Student: What catches my eye at this site is a tryptophan, the first residue of a target strand that reads Trp-Leu-Glu-Glu-Tyr-Phe-His. The target is a NUDIX domain-containing protein from Sphingomonadales, and the binder is a 64-residue minibinder.
Target sequence: MPSSISRHERSDGAARLIRAGMWLSHGLRRLYWFVVRPVTRGVRAIPVTPDGRVVLVRHSYVPGWHLPGGGWEAGEAAESAMLRELREEIGLVSHGSVTWLEEYFHRPNHKRDTVQLFHVADVVVVPRLSLEIEAVAAWPPDALPADATAATRRQVAQWVLRAGADGGT
Starting binder: MEVYEVNADNIERDVLEFARRFGPELYEEALEPLEELKERFPDAKRFRLVLYPDGDLEVVVSPP

Co-folded model of the target and the binder:
Amino acid sequence: MPSSISRHERSDGAARLIRAGMWLSHGLRRLYWFVVRPVTRGVRAIPVTPDGRVVLVRHSYVPGWHLPGGGWEAGEAAESAMLRELREEIGLVSHGSVTWLEEYFHRPNHKRDTVQLFHVADVVVVPRLSLEIEAVAAWPPDALPADATAATRRQVAQWVLRAGADGGT
Amino acid sequence: MEVYEVNADNIERDVLEFARRFGPELYEEALEPLEELKERFPDAKRFRLVLYPDGDLEVVVSPP
Repeated sequence: MPSSISRHERSDGAARLIRAGMWLSHGLRRLYWFVVRPVTRGVRAIPVTPDGRVVLVRHSYVPGWHLPGGGWEAGEAAESAMLRELREEIGLVSHGSVTWLEEYFHRPNHKRDTVQLFHVADVVVVPRLSLEIEAVAAWPPDALPADATAATRRQVAQWVLRAGADGGT
Repeated sequence: MEVYEVNADNIERDVLEFARRFGPELYEEALEPLEELKERFPDAKRFRLVLYPDGDLEVVVSPP
């Protein structure tokens, strides 16, 4: 669900009528969601270029650099959703192996957000910037940008340690 | 950031130690998702609790 309604606000008569109709429909749906409280599911990836750099994104409305990812709908396999999000966010063209790294719960509030994290080797990307994707860049895993999020730092560091252990550093 | 390992055979004990060290309110916050992950990953031997400086908590399972 895009949270960009405020970014794309157009104050005219048609926009006002559309918003009123959406509010009525959303009011009923919001009551349903408030009562049901479905679990939200997400995917994220550590996409690594052939020369060993990690591809990160910067969104327009979220501070800092972070790993690409998004939510997925029921019935879609997590790996398939992750690859779809990479095509959408970083312009993924091709990739090597995909490895599941972890699943984690993130507890910032009442929501039960669970996220599956993957490593994706040998990515080739053609970045496509948008209103929501402000920047895409590849970074050395030992020299992430200063404003990379703490979760990004943890997940990349743990991937590096796991890769070293598997290969005998 | 703090990373704390939880043994799947001793979840309640390890979570109690975690909560004793970092705050008693974290006991229920960590225990509920750990029990759910144990149910979904019955072969998992260890879990991790990650406490960030802003107070966010992650409860993590990885391959063996």
What does the binder do around that tryptophan?

Tutor: The target's Trp100 meets the binder's Phe41 and Pro63. Further along that strand, the binder's third strand pairs with it, backbone to backbone, through Leu57, Val59 and Val61. Binder helix 2 covers target Phe105 with Pro33, Glu36 and Leu37, while binder Glu58 forms a salt bridge with target Arg154. Structures and effects alike are computed from the modelled interface, not measured by experiment. The starting design is our first baseline; a change joins it only when its design is predicted to do better.

Student: First, Glu29Arg/Glu58Leu/Val60Ala, on helix 2 and strand 3. Is binding preserved, improved or reduced?

Tutor: Reduced, by a large margin in the prediction, so the baseline stays. Glu29 only grazes target Arg107, but Glu58 bonds to His106 and Arg154, and Val60 lies on Glu102 and Tyr104. The model finds no reliable placement for this variant, so its new contacts can't be read. Losing Glu58's negative charge beside Arg154 may contribute.

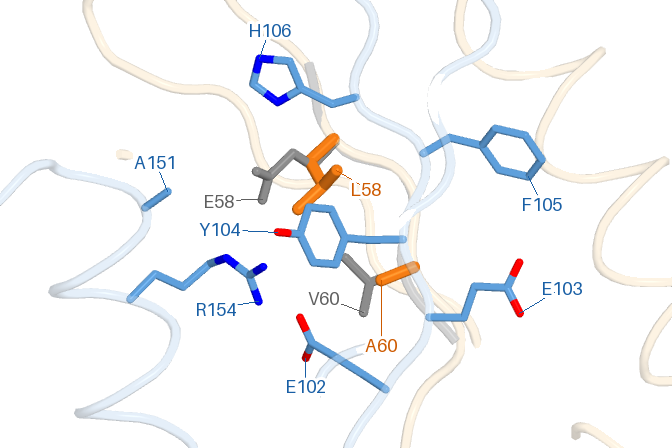
Glu58Leu and Val60Ala laid onto the earlier pose, old side chains gray and new ones orange, with target residues including Tyr104, His106 and Arg154 in blue. In every panel, a dashed line is a polar contact in that particular model; some don't hold up in repeat predictions, and the text doesn't count them.

Student: How would you categorise Glu29Pro/Val60Ala/Pro63Val, which also reaches the loop after strand 3?

Tutor: Affinity-reducing, by prediction, and the baseline is unchanged. Pro63 starts out against target Trp100, Leu101 and Arg162. Again the modelled position is too uncertain to show what replaces the old contacts. Alanine's smaller side chain may cover Glu102 and Tyr104 less well than Val60, but the three changes can't be separated.

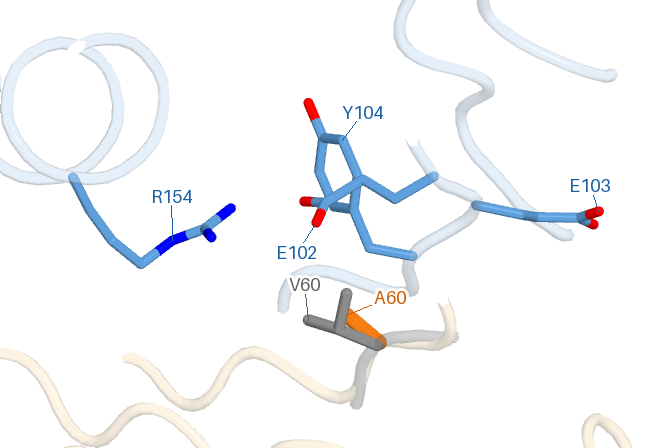
Val60Ala beside target residues Glu102, Glu103, Tyr104 and Arg154.

Student: Does Glu36Lys/Val60Lys bind more tightly than the baseline?

Tutor: No; binding is predicted to be much weaker, and neither change is kept. Glu36 touches target Phe105 from helix 2, and Val60 covers Glu102 and Tyr104 from strand 3. With no dependable pose, the lysines' contacts are unknown. One possible reason is that a charged lysine suits Val60's place on Tyr104 poorly.

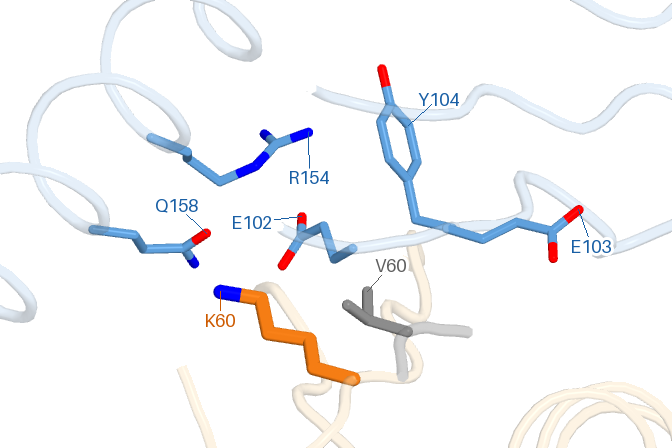
Val60Lys near target residues Glu102, Tyr104, Arg154 and Gln158.

Student: What is predicted for complex formation with Glu29Leu/Glu58Asp?

Tutor: It is predicted to be strongly favoured, and both changes enter the baseline. Leu29 now rests on target Arg107. Asp58 keeps the hydrogen bond to His106, the salt bridge with Arg154 and the contact with Tyr104, though it no longer lies against His106. A shorter acid that keeps its charge seems to suit this spot, but the gain can't be divided between the two.

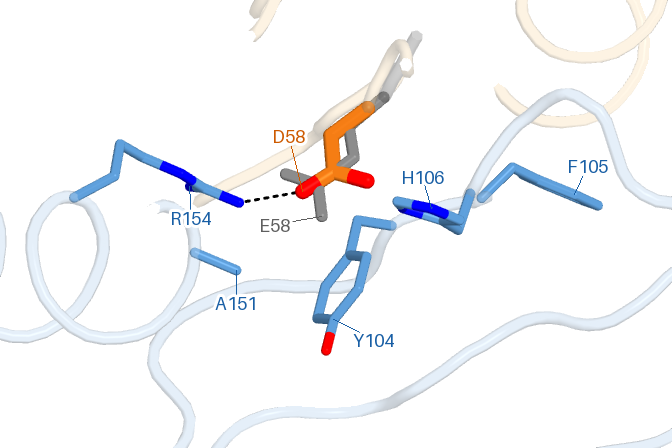
Glu58Asp with target residues Tyr104, Phe105, His106, Ala151 and Arg154.

Student: On that new baseline, is binding preserved, improved or reduced by Phe41Met/Leu57Ile?

Tutor: Preserved, according to the prediction, so the baseline stands. Phe41 sits on target Trp100 and Glu103; Met41 only brushes Glu103. Ile57 keeps the backbone hydrogen bond with Arg107 and adds side-chain contact there. Isoleucine is as hydrophobic and as large as leucine, which may help explain the tolerance at 57.

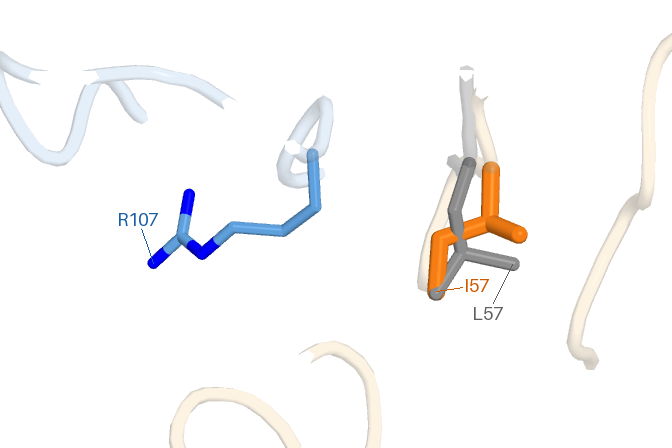
Leu57Ile beside target Arg107.

Student: Categorise Arg48Phe/Asp58Thr, on neighbouring binder strands.

Tutor: Strongly affinity-reducing in the prediction; neither is adopted. Arg48 bonds to target Glu102 and Gln158 while sitting near the like-charged Arg154. Asp58 holds His106 and Arg154. The variant has no trustworthy pose, but threonine carries no charge to replace Asp58's salt bridge, a likely part of the loss.

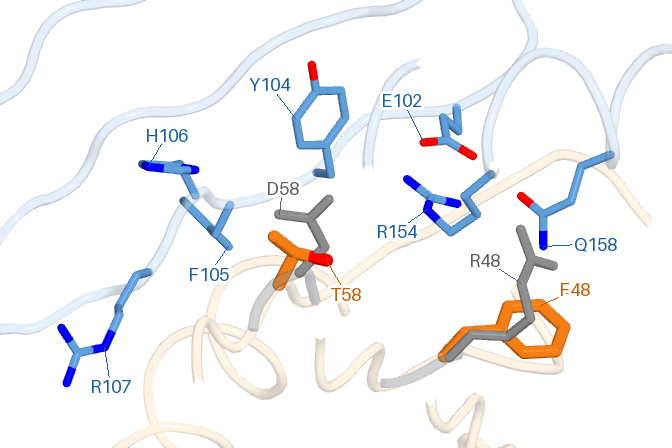
Arg48Phe and Asp58Thr among target residues including Glu102, His106, Arg154 and Gln158.

Student: Would Ser62His/Pro63Val, at the end of strand 3 and in the next loop, bind more tightly than the baseline?

Tutor: No; the prediction is much weaker binding, and the baseline remains. His62 still touches target Glu102, as Ser62 does. Val63 loses Leu101 and keeps only a faint touch on Trp100, where Pro63 had covered both. That lost cover is a plausible reason, though histidine's share is unknown.

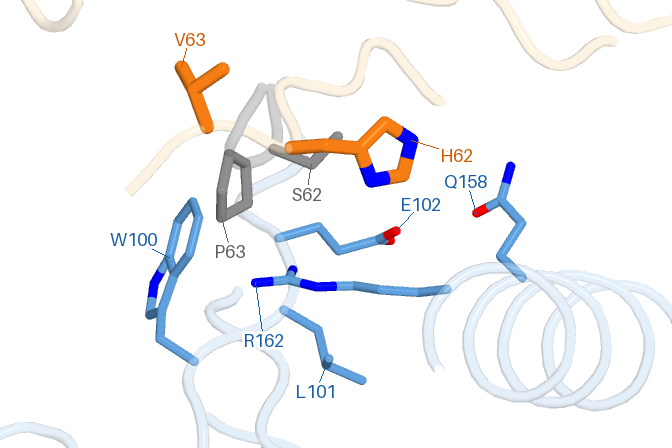
Ser62His and Pro63Val near target residues Trp100, Leu101, Glu102 and Arg162.

Student: And complex formation with Val3Ile/Leu37Phe?

Tutor: Predicted to be favoured, so both are carried forward. Ile3, on strand 1, gains slight contact with target Arg154 and Gln158. On helix 2, Leu37 reaches only Phe105, whereas Phe37 also covers Glu103 and Tyr104. The larger aromatic ring probably helps, even though Phe41 loses its contacts with Trp100 and Glu103.

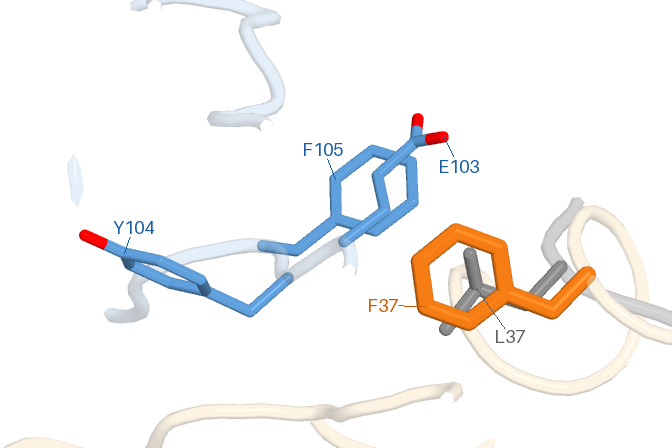
Leu37Phe against target residues Glu103, Tyr104 and Phe105.

Student: With those in place, is binding preserved, improved or reduced by Glu28Arg/Phe41Tyr/Pro63Ala?

Tutor: Improved, the prediction says, and all three join the baseline. Residue 28 has no steady contact before or after. Tyr41 rests on target Trp100 and hydrogen-bonds to Glu103, where Phe41 made only marginal contact. Ala63 keeps Trp100 and Leu101 and adds backbone hydrogen bonds to Leu101 and Arg162. Tyrosine's polar hydroxyl may help beside Glu103, but no single change can claim the gain.

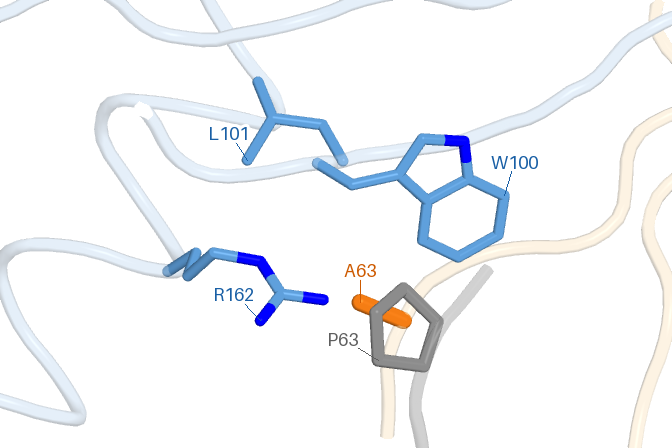
Pro63Ala with target residues Trp100, Leu101 and Arg162.

Student: How do you categorise Phe37Glu/Arg48Leu?

Tutor: Affinity-reducing, with a large predicted loss; the baseline holds. Phe37 covers target Glu103, Tyr104 and Phe105, but Glu37 touches only Glu103, a residue of like charge. Leu48 gives up Arg48's hydrogen bond to Gln158 for a faint contact. Repulsion between the two glutamates is a reasonable suspect.

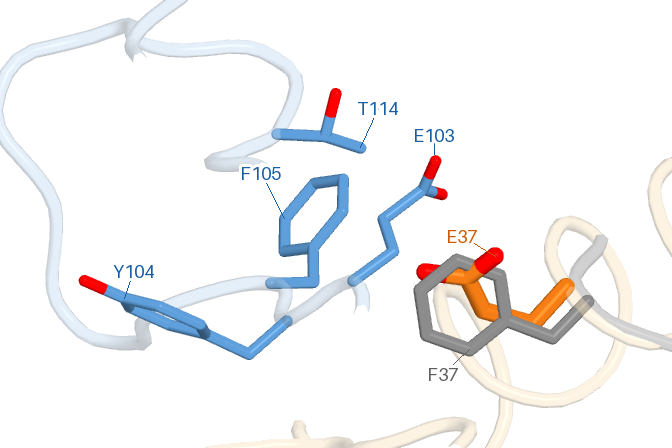
Phe37Glu beside target residues Glu103, Tyr104, Phe105 and Thr114.

Student: Does Met1Phe/Val50Thr/Leu57Phe bind more tightly?

Tutor: No; weaker binding is predicted, so nothing is taken up. Phe1 and Thr50 both stay on target Arg154, and Phe57 keeps Pro108 and its backbone bond with Arg107. Elsewhere, Ile3 leaves Arg154 and Asp58 trades Tyr104 for His106. These small shifts don't clearly explain the loss.

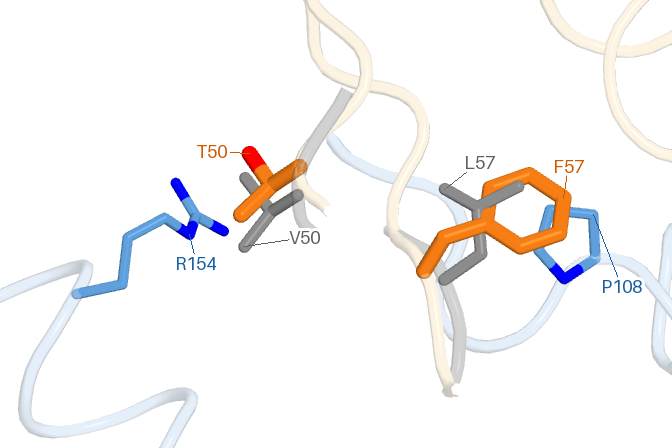
Val50Thr and Leu57Phe near target residues Arg154 and Pro108.

Student: What about complex formation with Leu29Glu/Arg48Ser?

Tutor: Predicted to be essentially unaffected, and the baseline is kept. Leu29 touches target Asn109; Glu29 touches Pro108 and Asn109 and hydrogen-bonds to the latter. Ser48 makes no steady contact, giving up the bond to Gln158 but also Arg48's closeness to the like-charged Arg154. Those effects may offset one another.

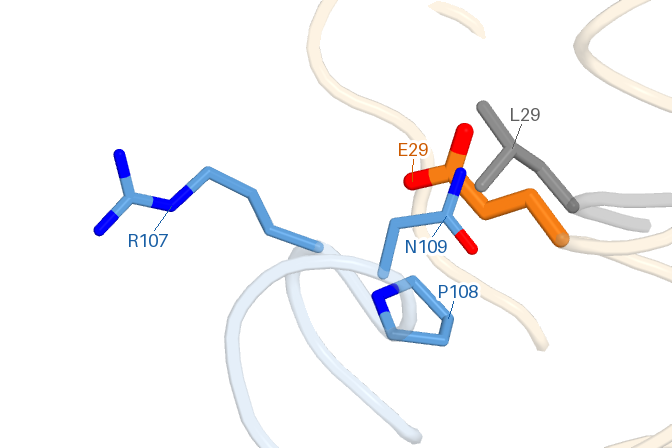
Leu29Glu with target residues Arg107, Pro108 and Asn109.

Student: Is binding preserved, improved or reduced by Leu29Phe/Ala63Leu?

Tutor: Reduced, in the prediction, leaving the baseline as it was. Phe29 loses target Asn109. Leu63 still covers Trp100 and keeps its backbone bond with Leu101, but loses the side-chain contact there and the backbone bond to Arg162. Leucine may simply be too bulky for Ala63's place.

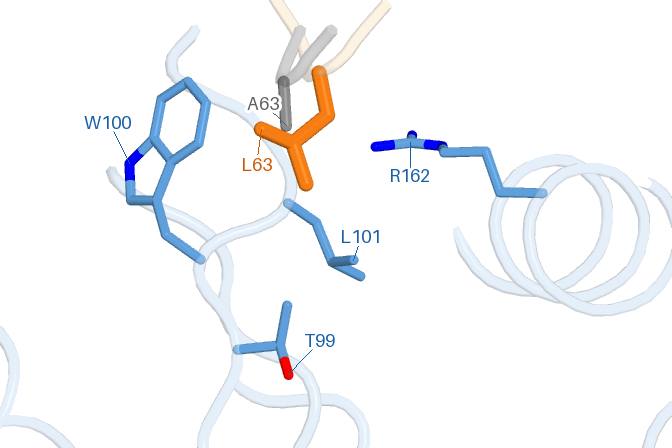
Ala63Leu beside target residues Thr99, Trp100, Leu101 and Arg162.

Student: Categorise Phe37Ile/Asp58Gly.

Tutor: Strongly affinity-reducing, as predicted, and not adopted. Ile37 keeps target Phe105 but loses Glu103 and Tyr104. Gly58 loses the bonds to His106 and Arg154, leaving only faint contact with Tyr104 and Phe105. Glycine has no side chain to supply the missing charge, a likely contributor.

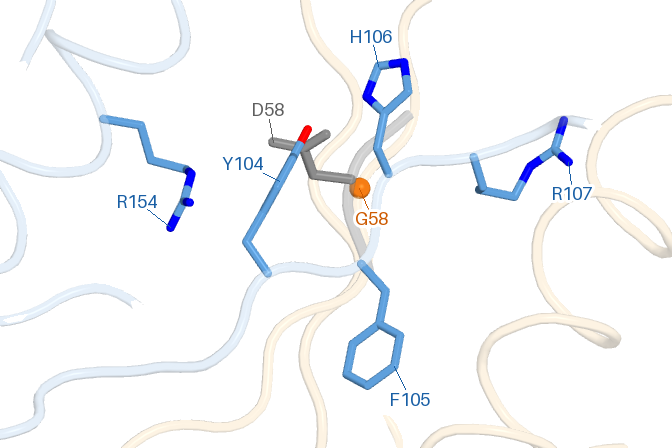
Asp58Gly near target residues Tyr104, Phe105, His106, Arg107 and Arg154.

Student: Does Tyr41Phe/Leu57Arg bind more tightly than the baseline?

Tutor: No; it is predicted to bind much more weakly, and the baseline stays. Phe41 still covers target Trp100 and Glu103 but has no hydroxyl to bond with Glu103. Arg57 keeps the backbone bond with Arg107 and swaps contact with Pro108 for a hydrogen bond to Asn109. The lost Tyr41 bond may matter, though the pair can't be untangled.

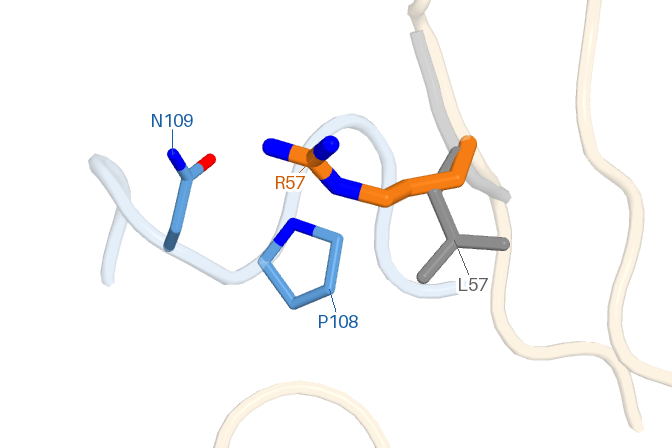
Leu57Arg with target residues Pro108 and Asn109.

Student: How does Arg48Phe/Val60Asn/Ser62Tyr affect complex formation?

Tutor: It is predicted to be strongly disfavoured, so all three are dropped. Phe48 barely meets target Gln158. Asn60 bonds to Glu102 and still touches Tyr104. Tyr62 gains plenty: Leu101, Glu102, Arg162 and a bond to Gln158's backbone. Those gains don't rescue the design, perhaps because asparagine lacks Val60's purely hydrophobic surface.

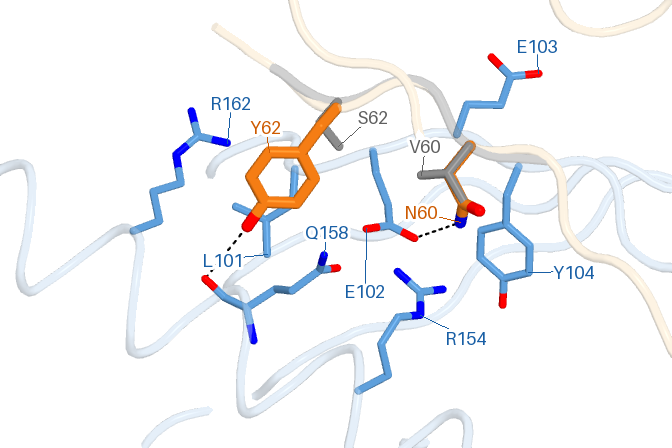
Val60Asn and Ser62Tyr among target residues including Glu102, Tyr104, Gln158 and Arg162.

Student: Is binding preserved, improved or reduced by Tyr52Ile/Ala63Leu?

Tutor: Reduced, and heavily, by prediction; the baseline is untouched. Tyr52, on strand 2, covers target Ala150 and Ala151 and hydrogen-bonds to Arg154. Ile52 keeps only a light touch on Ala150, and its side chain cannot hydrogen-bond. Leu63 again loses Leu101 and Arg162, so both changes may contribute.

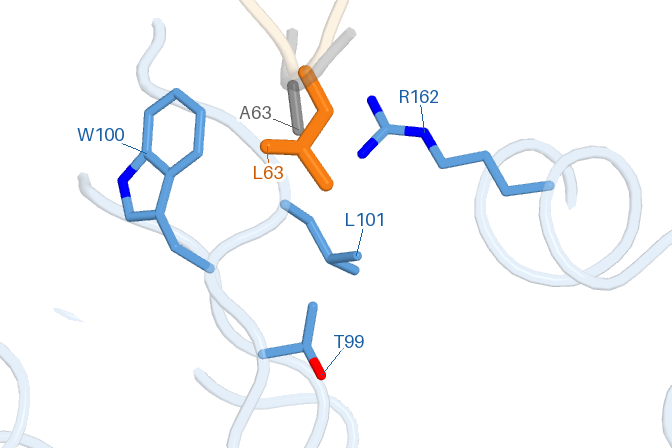
Ala63Leu near target residues Trp100, Leu101 and Arg162.

Student: Categorise Leu29Phe/Phe37Tyr/Asp58Leu.

Tutor: Affinity-reducing, the prediction says, so the baseline carries on. Phe29 gains target Arg107. Tyr37 bonds to Glu103 and to Phe105's backbone, but its side chain no longer covers Phe105. Leu58 touches Tyr104 and His106 without any bond to His106 or Arg154. The missing charge at 58 is again a fair suspect.

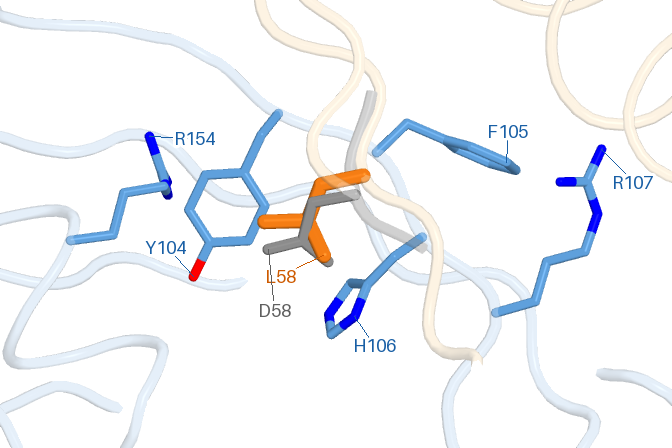
Asp58Leu with target residues Tyr104, His106 and Arg154.

Student: Does Glu36Met/Arg40Lys, both on helix 2, bind more tightly?

Tutor: No, binding is predicted to be essentially unchanged, and the baseline stands. Met36 still covers target Phe105, and Lys40 keeps Arg40's salt bridge with Glu103. Preserving the positive charge at 40 may account for the tolerance there.

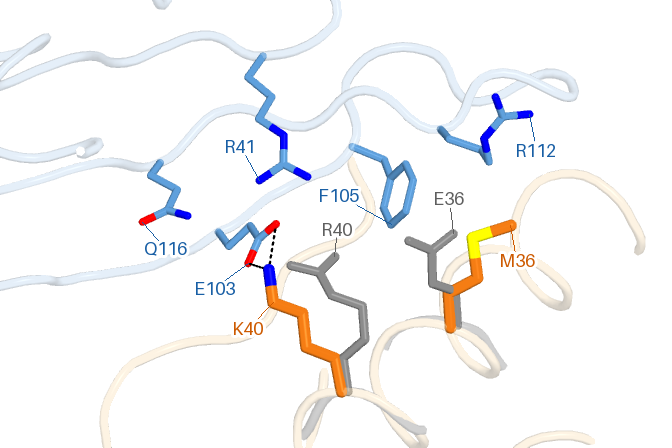
Glu36Met and Arg40Lys near target residues Arg41, Glu103 and Phe105.

Student: So which design ends up best?

Tutor: The baseline carrying Val3Ile, Glu28Arg, Glu29Leu, Leu37Phe, Phe41Tyr, Glu58Asp and Pro63Ala. It is predicted to bind far better than the starting design.
Final binder: MEIYEVNADNIERDVLEFARRFGPELYRLALEPLEEFKERYPDAKRFRLVLYPDGDLDVVVSAP

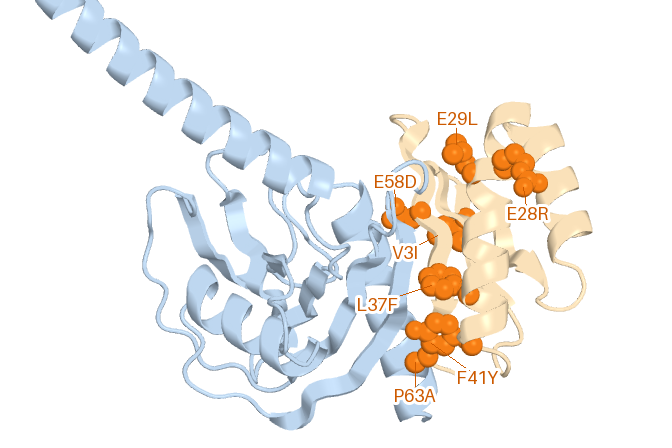
The whole final complex, target pale blue and binder pale orange, with side chains that differ from the start shown as orange spheres.

Student: What does this target want from a binder?

Tutor: The predictions favor an acid at 58, facing His106 and Arg154: aspartate is in the best design, while leucine, threonine and glycine all appear in losing ones. They favor a broad aromatic at 37 over Glu103, Tyr104 and Phe105; glutamate and isoleucine fall in poor designs, as does tyrosine, always with other changes. Keep valine at 60, since alanine, lysine and asparagine never appear in a winner, and keep Tyr52 over the alanines and Arg154.

Near Trp100, favor tyrosine at 41 and a small alanine at 63, avoiding valine or leucine there. Position 40 seems to need a positive charge for Glu103. Positions 29 and 48 are less clear: glutamate and serine together are tolerated, but phenylalanine at either sits in losing designs. At 57, isoleucine passes, whereas phenylalanine and arginine come with losses. Above all, don't just count contacts: Tyr62 adds several in a design predicted to bind much worse. Because most changes came in groups, these remain leanings, not proofs.